# Antibody Fv designs against a eukaryotic glutaredoxin

Target glutaredoxin: MALAKAKEIVASNPIVVFNKSYCPYCVAVKELLRKLGATYKVIELNTESDGSEIQASLKEWTGQHIVPNVFIGGKHIGGCDDN

Starting Fv: VH: EVKLVESGGGLVKLGGSLKLSCAASGFTFSNYVMSWVRQTPEKRLELVAAISLDGSFTYYPDTVKGLFTISRDNAKNTLYLQMSRLKSEDTALYYCTRDKFPLFGLGIFAYWGQGTSVTVSS VL: DIVLTQSTSSLSASLGDRVTITCRASQDEPIDLSWYQQRPDGTVKLLIYYDSSLASGVPSRFSGSGSGTDYSLTITNLEQEDIATYFCQQISDSGPLTFGGGTKLEIK

The site spanned a helical patch from P24 to K35, the helix bearing Q55 and K59, loops around K20, G63–V67 and H76–G79, and strand residues such as V70. Antibody residues are marked VH or VL and numbered sequentially along each chain; unmarked residues belong to the target. Every structure and binding outcome here came from computation, not experiment.

## Design 1: VL I31H/Y50H/D51Y

VL I31 made a backbone hydrogen bond to H65. VL Y50 lay against G63, Q64 and G78, hydrogen-bonding to the G78 backbone, and VL D51 paired with K59. With these substitutions, the model appeared to bind far worse than the starting Fv. VL H50 kept only the hydrogen bond, VL H31 grazed the target, and VL Y51 merely leaned on K59, which also lost its salt bridge to VL D32. Leaving K59 unpaired may have contributed.

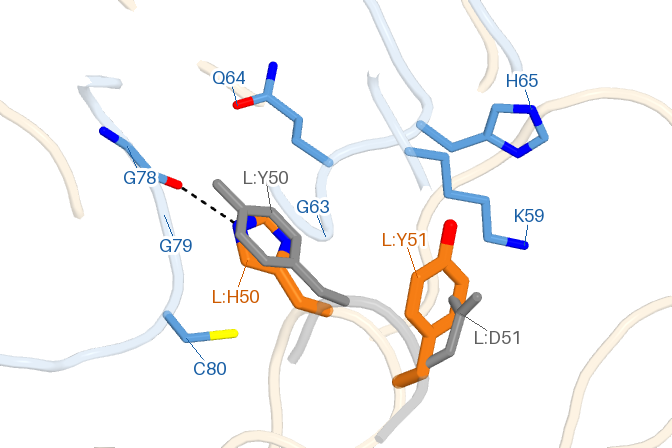
VL Y50H/D51Y near K59, Q64 and G78, with old side chains gray, new ones orange and target residues blue. Throughout, dashed lines are the polar contacts of just the one model drawn; the description keeps to bonds found in a majority of the models.

## Design 2: VH F57M/L103F, VL Y50Q

VH F57 rested on A28, VH L103 on L32, and VL Y50 on G63, Q64 and G78. There was reason to expect weaker binding. VH M57 still reached A28, but VH F103 hardly met L32, and VL Q50 traded G78 for a backbone hydrogen bond to K59. Either loss could have mattered.

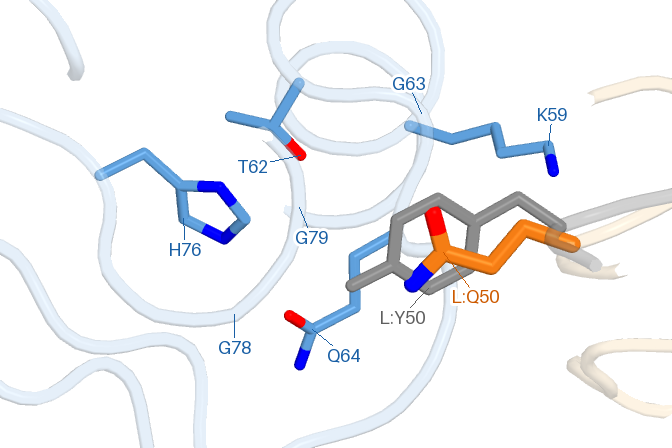
VL Y50Q beside K59, G63, Q64 and G78.

## Design 3: VH F101S/L106Y, VL Y50D

VH F101 covered G78 and G79, VH L106 touched Q64, and VL Y50 contacted both Q64 and G78. Computationally, this design bound far less favorably than the start. No reliable pose emerged, perhaps because both rings over the glycine loop were gone.

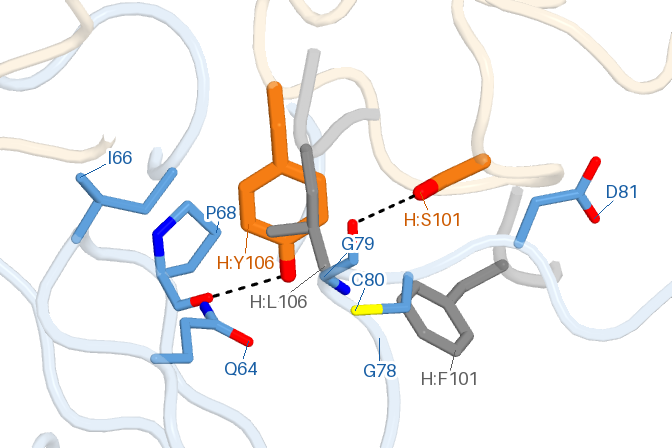
VH F101S/L106Y near Q64, G78 and G79.

## Design 4: VH F101Y

VH F101, in CDR-H3, lay over G78 and G79. Predicted binding held steady. Tyrosine preserved that packing and added a hydrogen bond to the G78 backbone, suggesting that the ring mattered more than the hydroxyl.

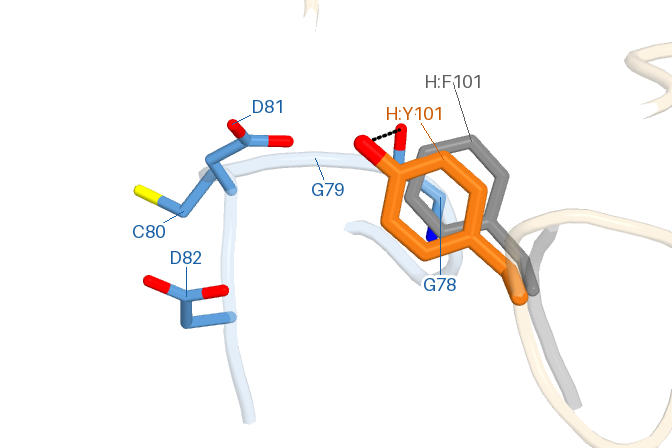
VH F101Y over G78 and G79.

## Design 5: VH Y111Q, VL D32L/S92V

VL D32 paired with K59, nestled against Q64–I66 and hydrogen-bonded to the H65 and I66 backbone. VL S92 brushed I66, and VH Y111 had no stable contact. With these substitutions, the model appeared to fall far behind the start. It had no dependable pose. Leucine cannot make aspartate's polar bonds, a plausible but unisolated cause.

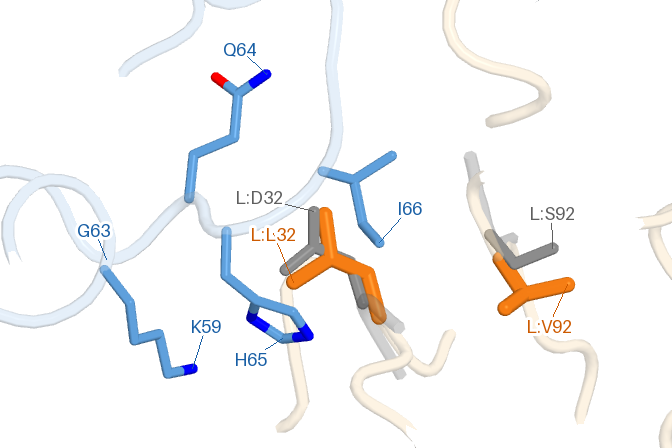
VL D32L/S92V beside K59, H65 and I66.

## Design 6: VH F57H

VH F57, in CDR-H2, sat on A28. Binding was expected to be about unchanged. Histidine kept that contact and hydrogen-bonded to E31, an exposed bond that may have offered little advantage over water.

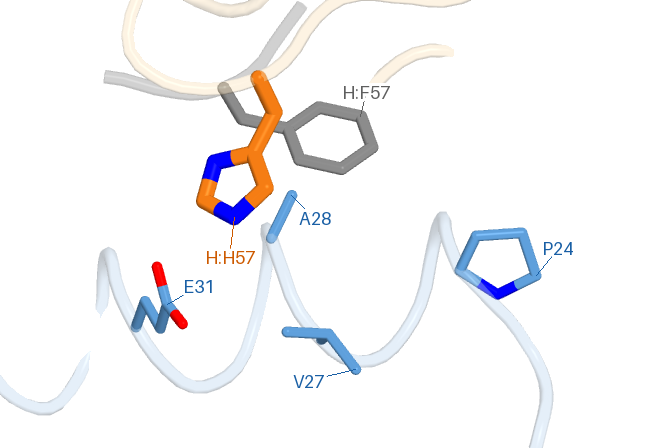
VH F57H near A28 and E31.

## Design 7: VH Y32W, VL P30K/D32Q

VH Y32 made no lasting contact, VL P30 touched Q55 and H65, and VL D32 gripped K59 and Q64–I66. Computationally, this design bound less well than the start. VH W32 stayed uninvolved and VL K30 kept proline's contacts. VL Q32 lost the salt bridge, the I66 hydrogen bond and some packing, so a longer, neutral side chain probably fitted poorly.

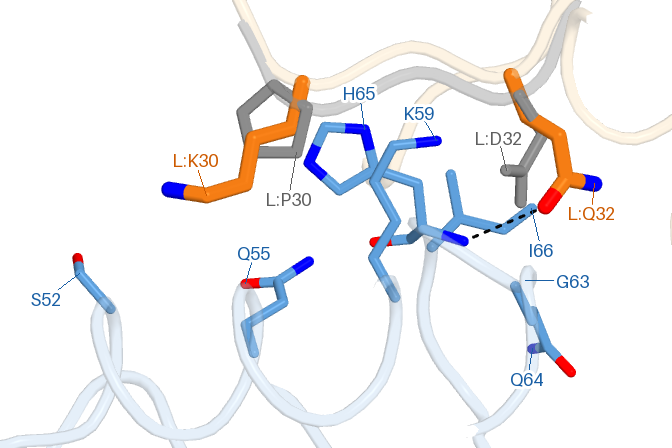
VL P30K/D32Q near Q55, K59, H65 and I66.

## Design 8: VH S56H/F104W, VL D93F

VH S56 hydrogen-bonded to K35, and VH F104 sat among V29, V70 and I77. VL D93 paired with K20 and hydrogen-bonded to Q55 and the V67 backbone. Predicted binding worsened sharply, and no convincing pose was found. Crowding of the hydrophobic pocket or loss of the aspartate's bonds could have been responsible.

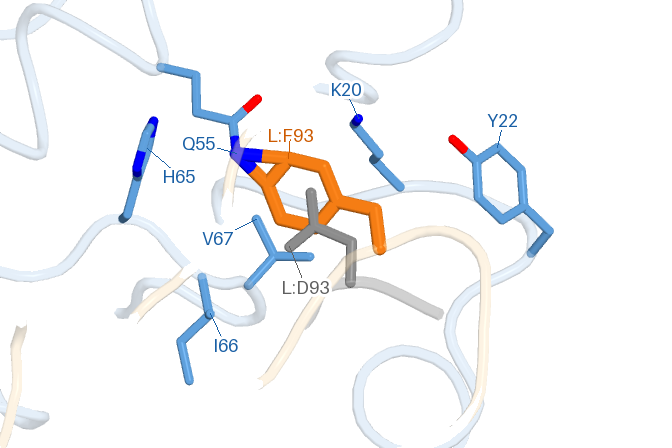
VL D93F beside K20, Q55 and V67.

## Design 9: VH D54F

VH D54 formed a salt bridge with K35. With phenylalanine in place, the model appeared to match the start. The ring only skimmed K35, while VH F104 gained contact with L32. This salt bridge seemed dispensable.

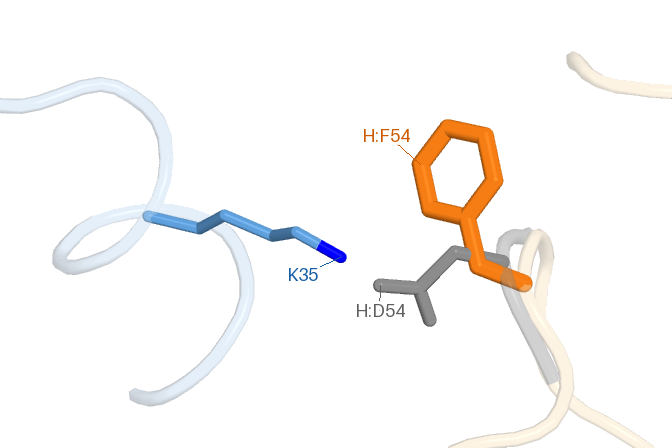
VH D54F next to K35.

## Design 10: VH L106K

VH L106, in CDR-H3, leaned on Q64. There was reason to expect similar binding, and the start remained the best design so far. Lysine hydrogen-bonded to Q64 and the I77 backbone, and VH F104 reached L32, but the VL D32–K59 salt bridge disappeared. Gains and losses may have cancelled.

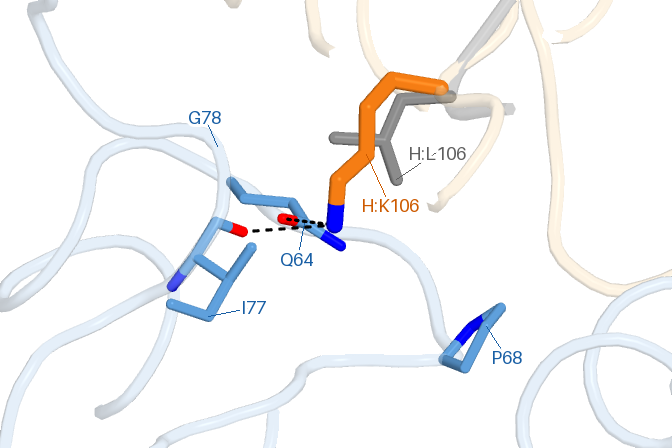
VH L106K near Q64 and I77.

## Design 11: VH V33A/F57Y, VL I31F

VH V33 had no consistent contact, VH F57 touched A28, and the VL I31 backbone bonded to H65. Computationally, this design bound more favorably than the start, and all three substitutions were carried forward. VH Y57 spread across P24, Y25 and A28, and VH F104 met L32. VH A33 stayed clear, VL F31 grazed H65 and I66, and VL S94 left Y22. Broader helix coverage may have helped, although no substitution was tested alone.

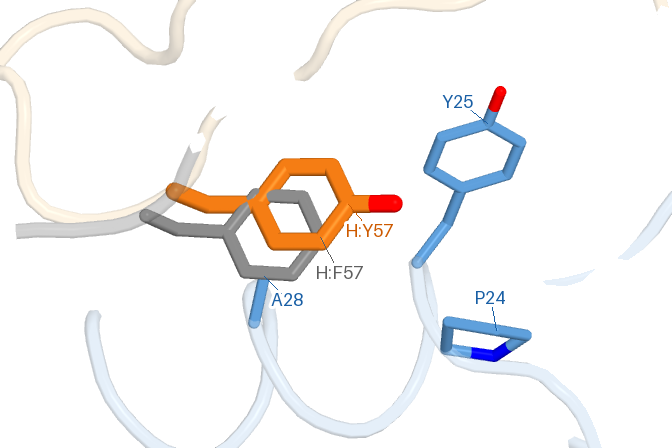
VH F57Y against P24, Y25 and A28.

## Design 12: VH G105Q

VH G105, in CDR-H3, had no persistent target contact. Predicted binding improved on design 11, making this the best design so far. Glutamine lay against Y25 and made a backbone hydrogen bond to it, and VL S94 regained Y22. Engaging Y25 apparently outweighed the contacts lost from VH D54 to K35, VH F104 to L32 and VH L106 to Q64.

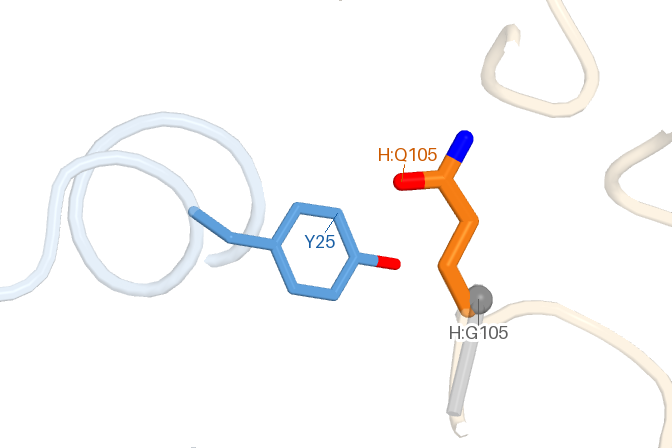
VH G105Q beside Y25.

## Design 13: VH F101N

VH F101 now covered G78, G79 and D81. With asparagine in place, the model appeared to underperform design 12. VH N101 hydrogen-bonded to the G78 backbone but gave up the packing, and the VH Q105–Y25 hydrogen bond was lost. Glycines leave backbone exposed, which probably suited the flat ring of phenylalanine or tyrosine better.

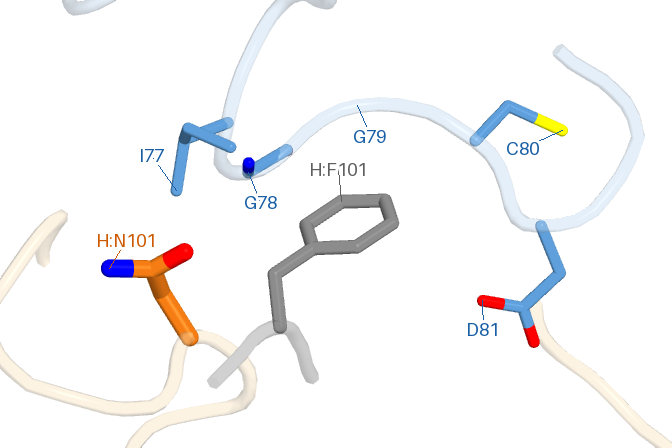
VH F101N near G78, G79 and D81.

## Design 14: VL Y50K

VL Y50, in CDR-L2, contacted G63 and Q64 and hydrogen-bonded to the G78 backbone. Binding was expected to be much weaker than for design 12. Lysine kept those contacts, so they did not explain the drop. Elsewhere, some contacts formed, but backbone bonds from VH Q105 to Y25 and VL F31 to H65 vanished. The rigid ring may have steadied the interface.

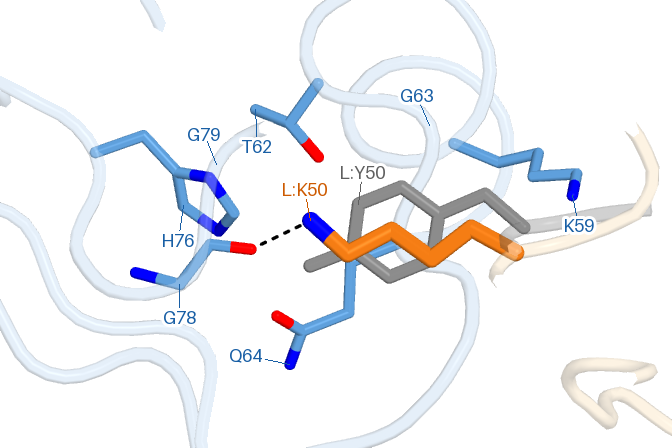
VL Y50K beside G63, Q64 and G78.

## Design 15: VL P30I

VL P30, in CDR-L1, rested against Q55 and H65. Computationally, this design bound far worse than design 12, with no trustworthy pose. Proline may have shaped the loop that presented VL D32. Lysine had kept the local contacts in design 7, so isoleucine's branched shape may also have interfered.

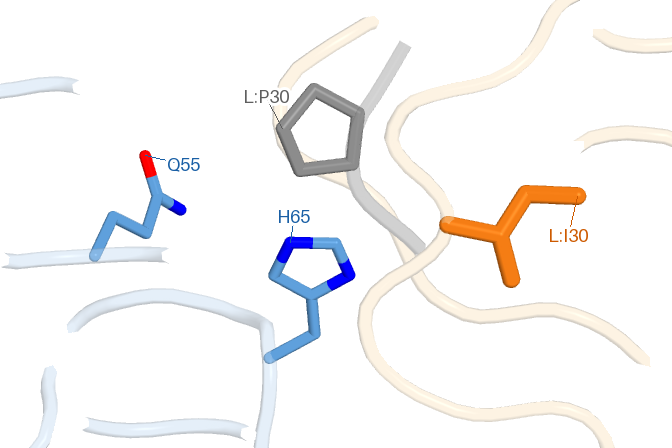
VL P30I near Q55 and H65, overlaid on the earlier design's pose.

## Design 16: VH K100N, VL D32S/Y50D

VH K100 brushed D81, VL D32 held K59 and Q64–I66, and VL Y50 bridged G63, Q64 and G78. Predicted binding worsened greatly relative to design 12. The pose shifted: VH N100 met C80, VL S32 retained only I66 packing, and VL D50 exchanged G78 for a backbone bond to K59. Contacts with Y25 also fell away. Removing both VL anchors probably let the Fv slide.

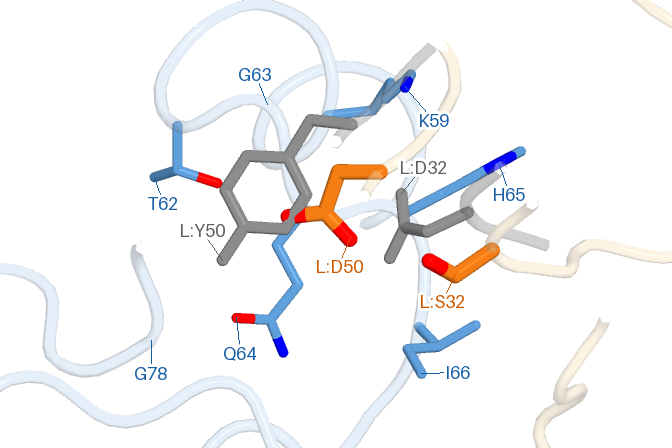
VL D32S/Y50D near K59, Q64, I66 and G78.

## Design 17: VH L106I

VH L106 by now only grazed Q64, I66, I77 and G78. With isoleucine in place, the model appeared to outbind design 12, and the substitution was kept. VH I106 settled against Y25 as VH Q105 let go. VH F104 gained L32, L33 and a backbone hydrogen bond to Y25. Branching nearer the backbone may have seated CDR-H3 more snugly.

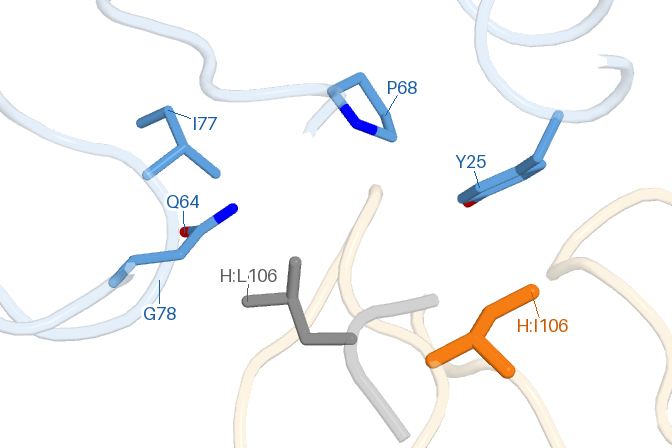
VH L106I near Y25, Q64 and I77.

## The resulting Fv

Design 17 was the best overall, carrying VH V33A/F57Y/G105Q/L106I and VL I31F. It had a confidently modelled interface and was predicted to bind far better than the start.

Final Fv: VH: EVKLVESGGGLVKLGGSLKLSCAASGFTFSNYAMSWVRQTPEKRLELVAAISLDGSYTYYPDTVKGLFTISRDNAKNTLYLQMSRLKSEDTALYYCTRDKFPLFQIGIFAYWGQGTSVTVSS VL: DIVLTQSTSSLSASLGDRVTITCRASQDEPFDLSWYQQRPDGTVKLLIYYDSSLASGVPSRFSGSGSGTDYSLTITNLEQEDIATYFCQQISDSGPLTFGGGTKLEIK

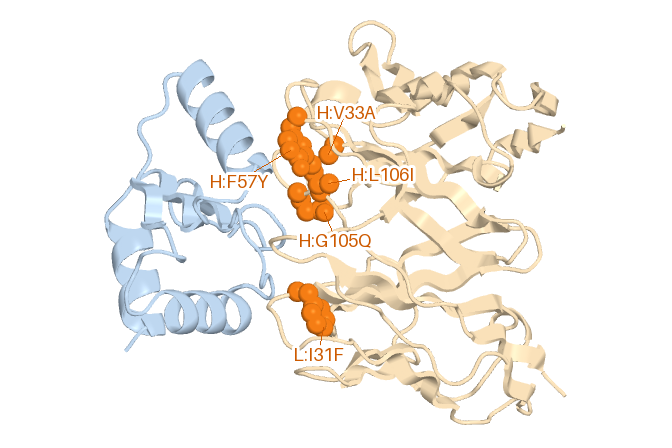
The final complex, with the target pale blue, the Fv pale orange and side chains that differ from the start as orange spheres.

## What the target wanted

The predictions favored hydrophobic and aromatic coverage of the Y25 helix: tyrosine at VH 57, isoleucine at VH 106, and phenylalanine at VH 104 among V29, L32, L33, V70 and I77. Glutamine beat glycine at VH 105, although its own contacts did not last. The glycine-rich surface suited rings, namely phenylalanine or tyrosine at VH 101 and tyrosine at VL 50.

On the polar side, the favored design kept proline at VL 30 and aspartates at VL 32, 51 and 93, facing K59, K20 and the H65–V67 backbone. Those aspartates were only replaced alongside other residues, so their individual importance remained uncertain. The salt bridge to K35 looked optional.

The predictions argued against a small polar residue at VH 101, lysine at VL 50, isoleucine at VL 30, and combinations that stripped the VL aspartates. Extra side-chain hydrogen bonds alone brought no predicted gain.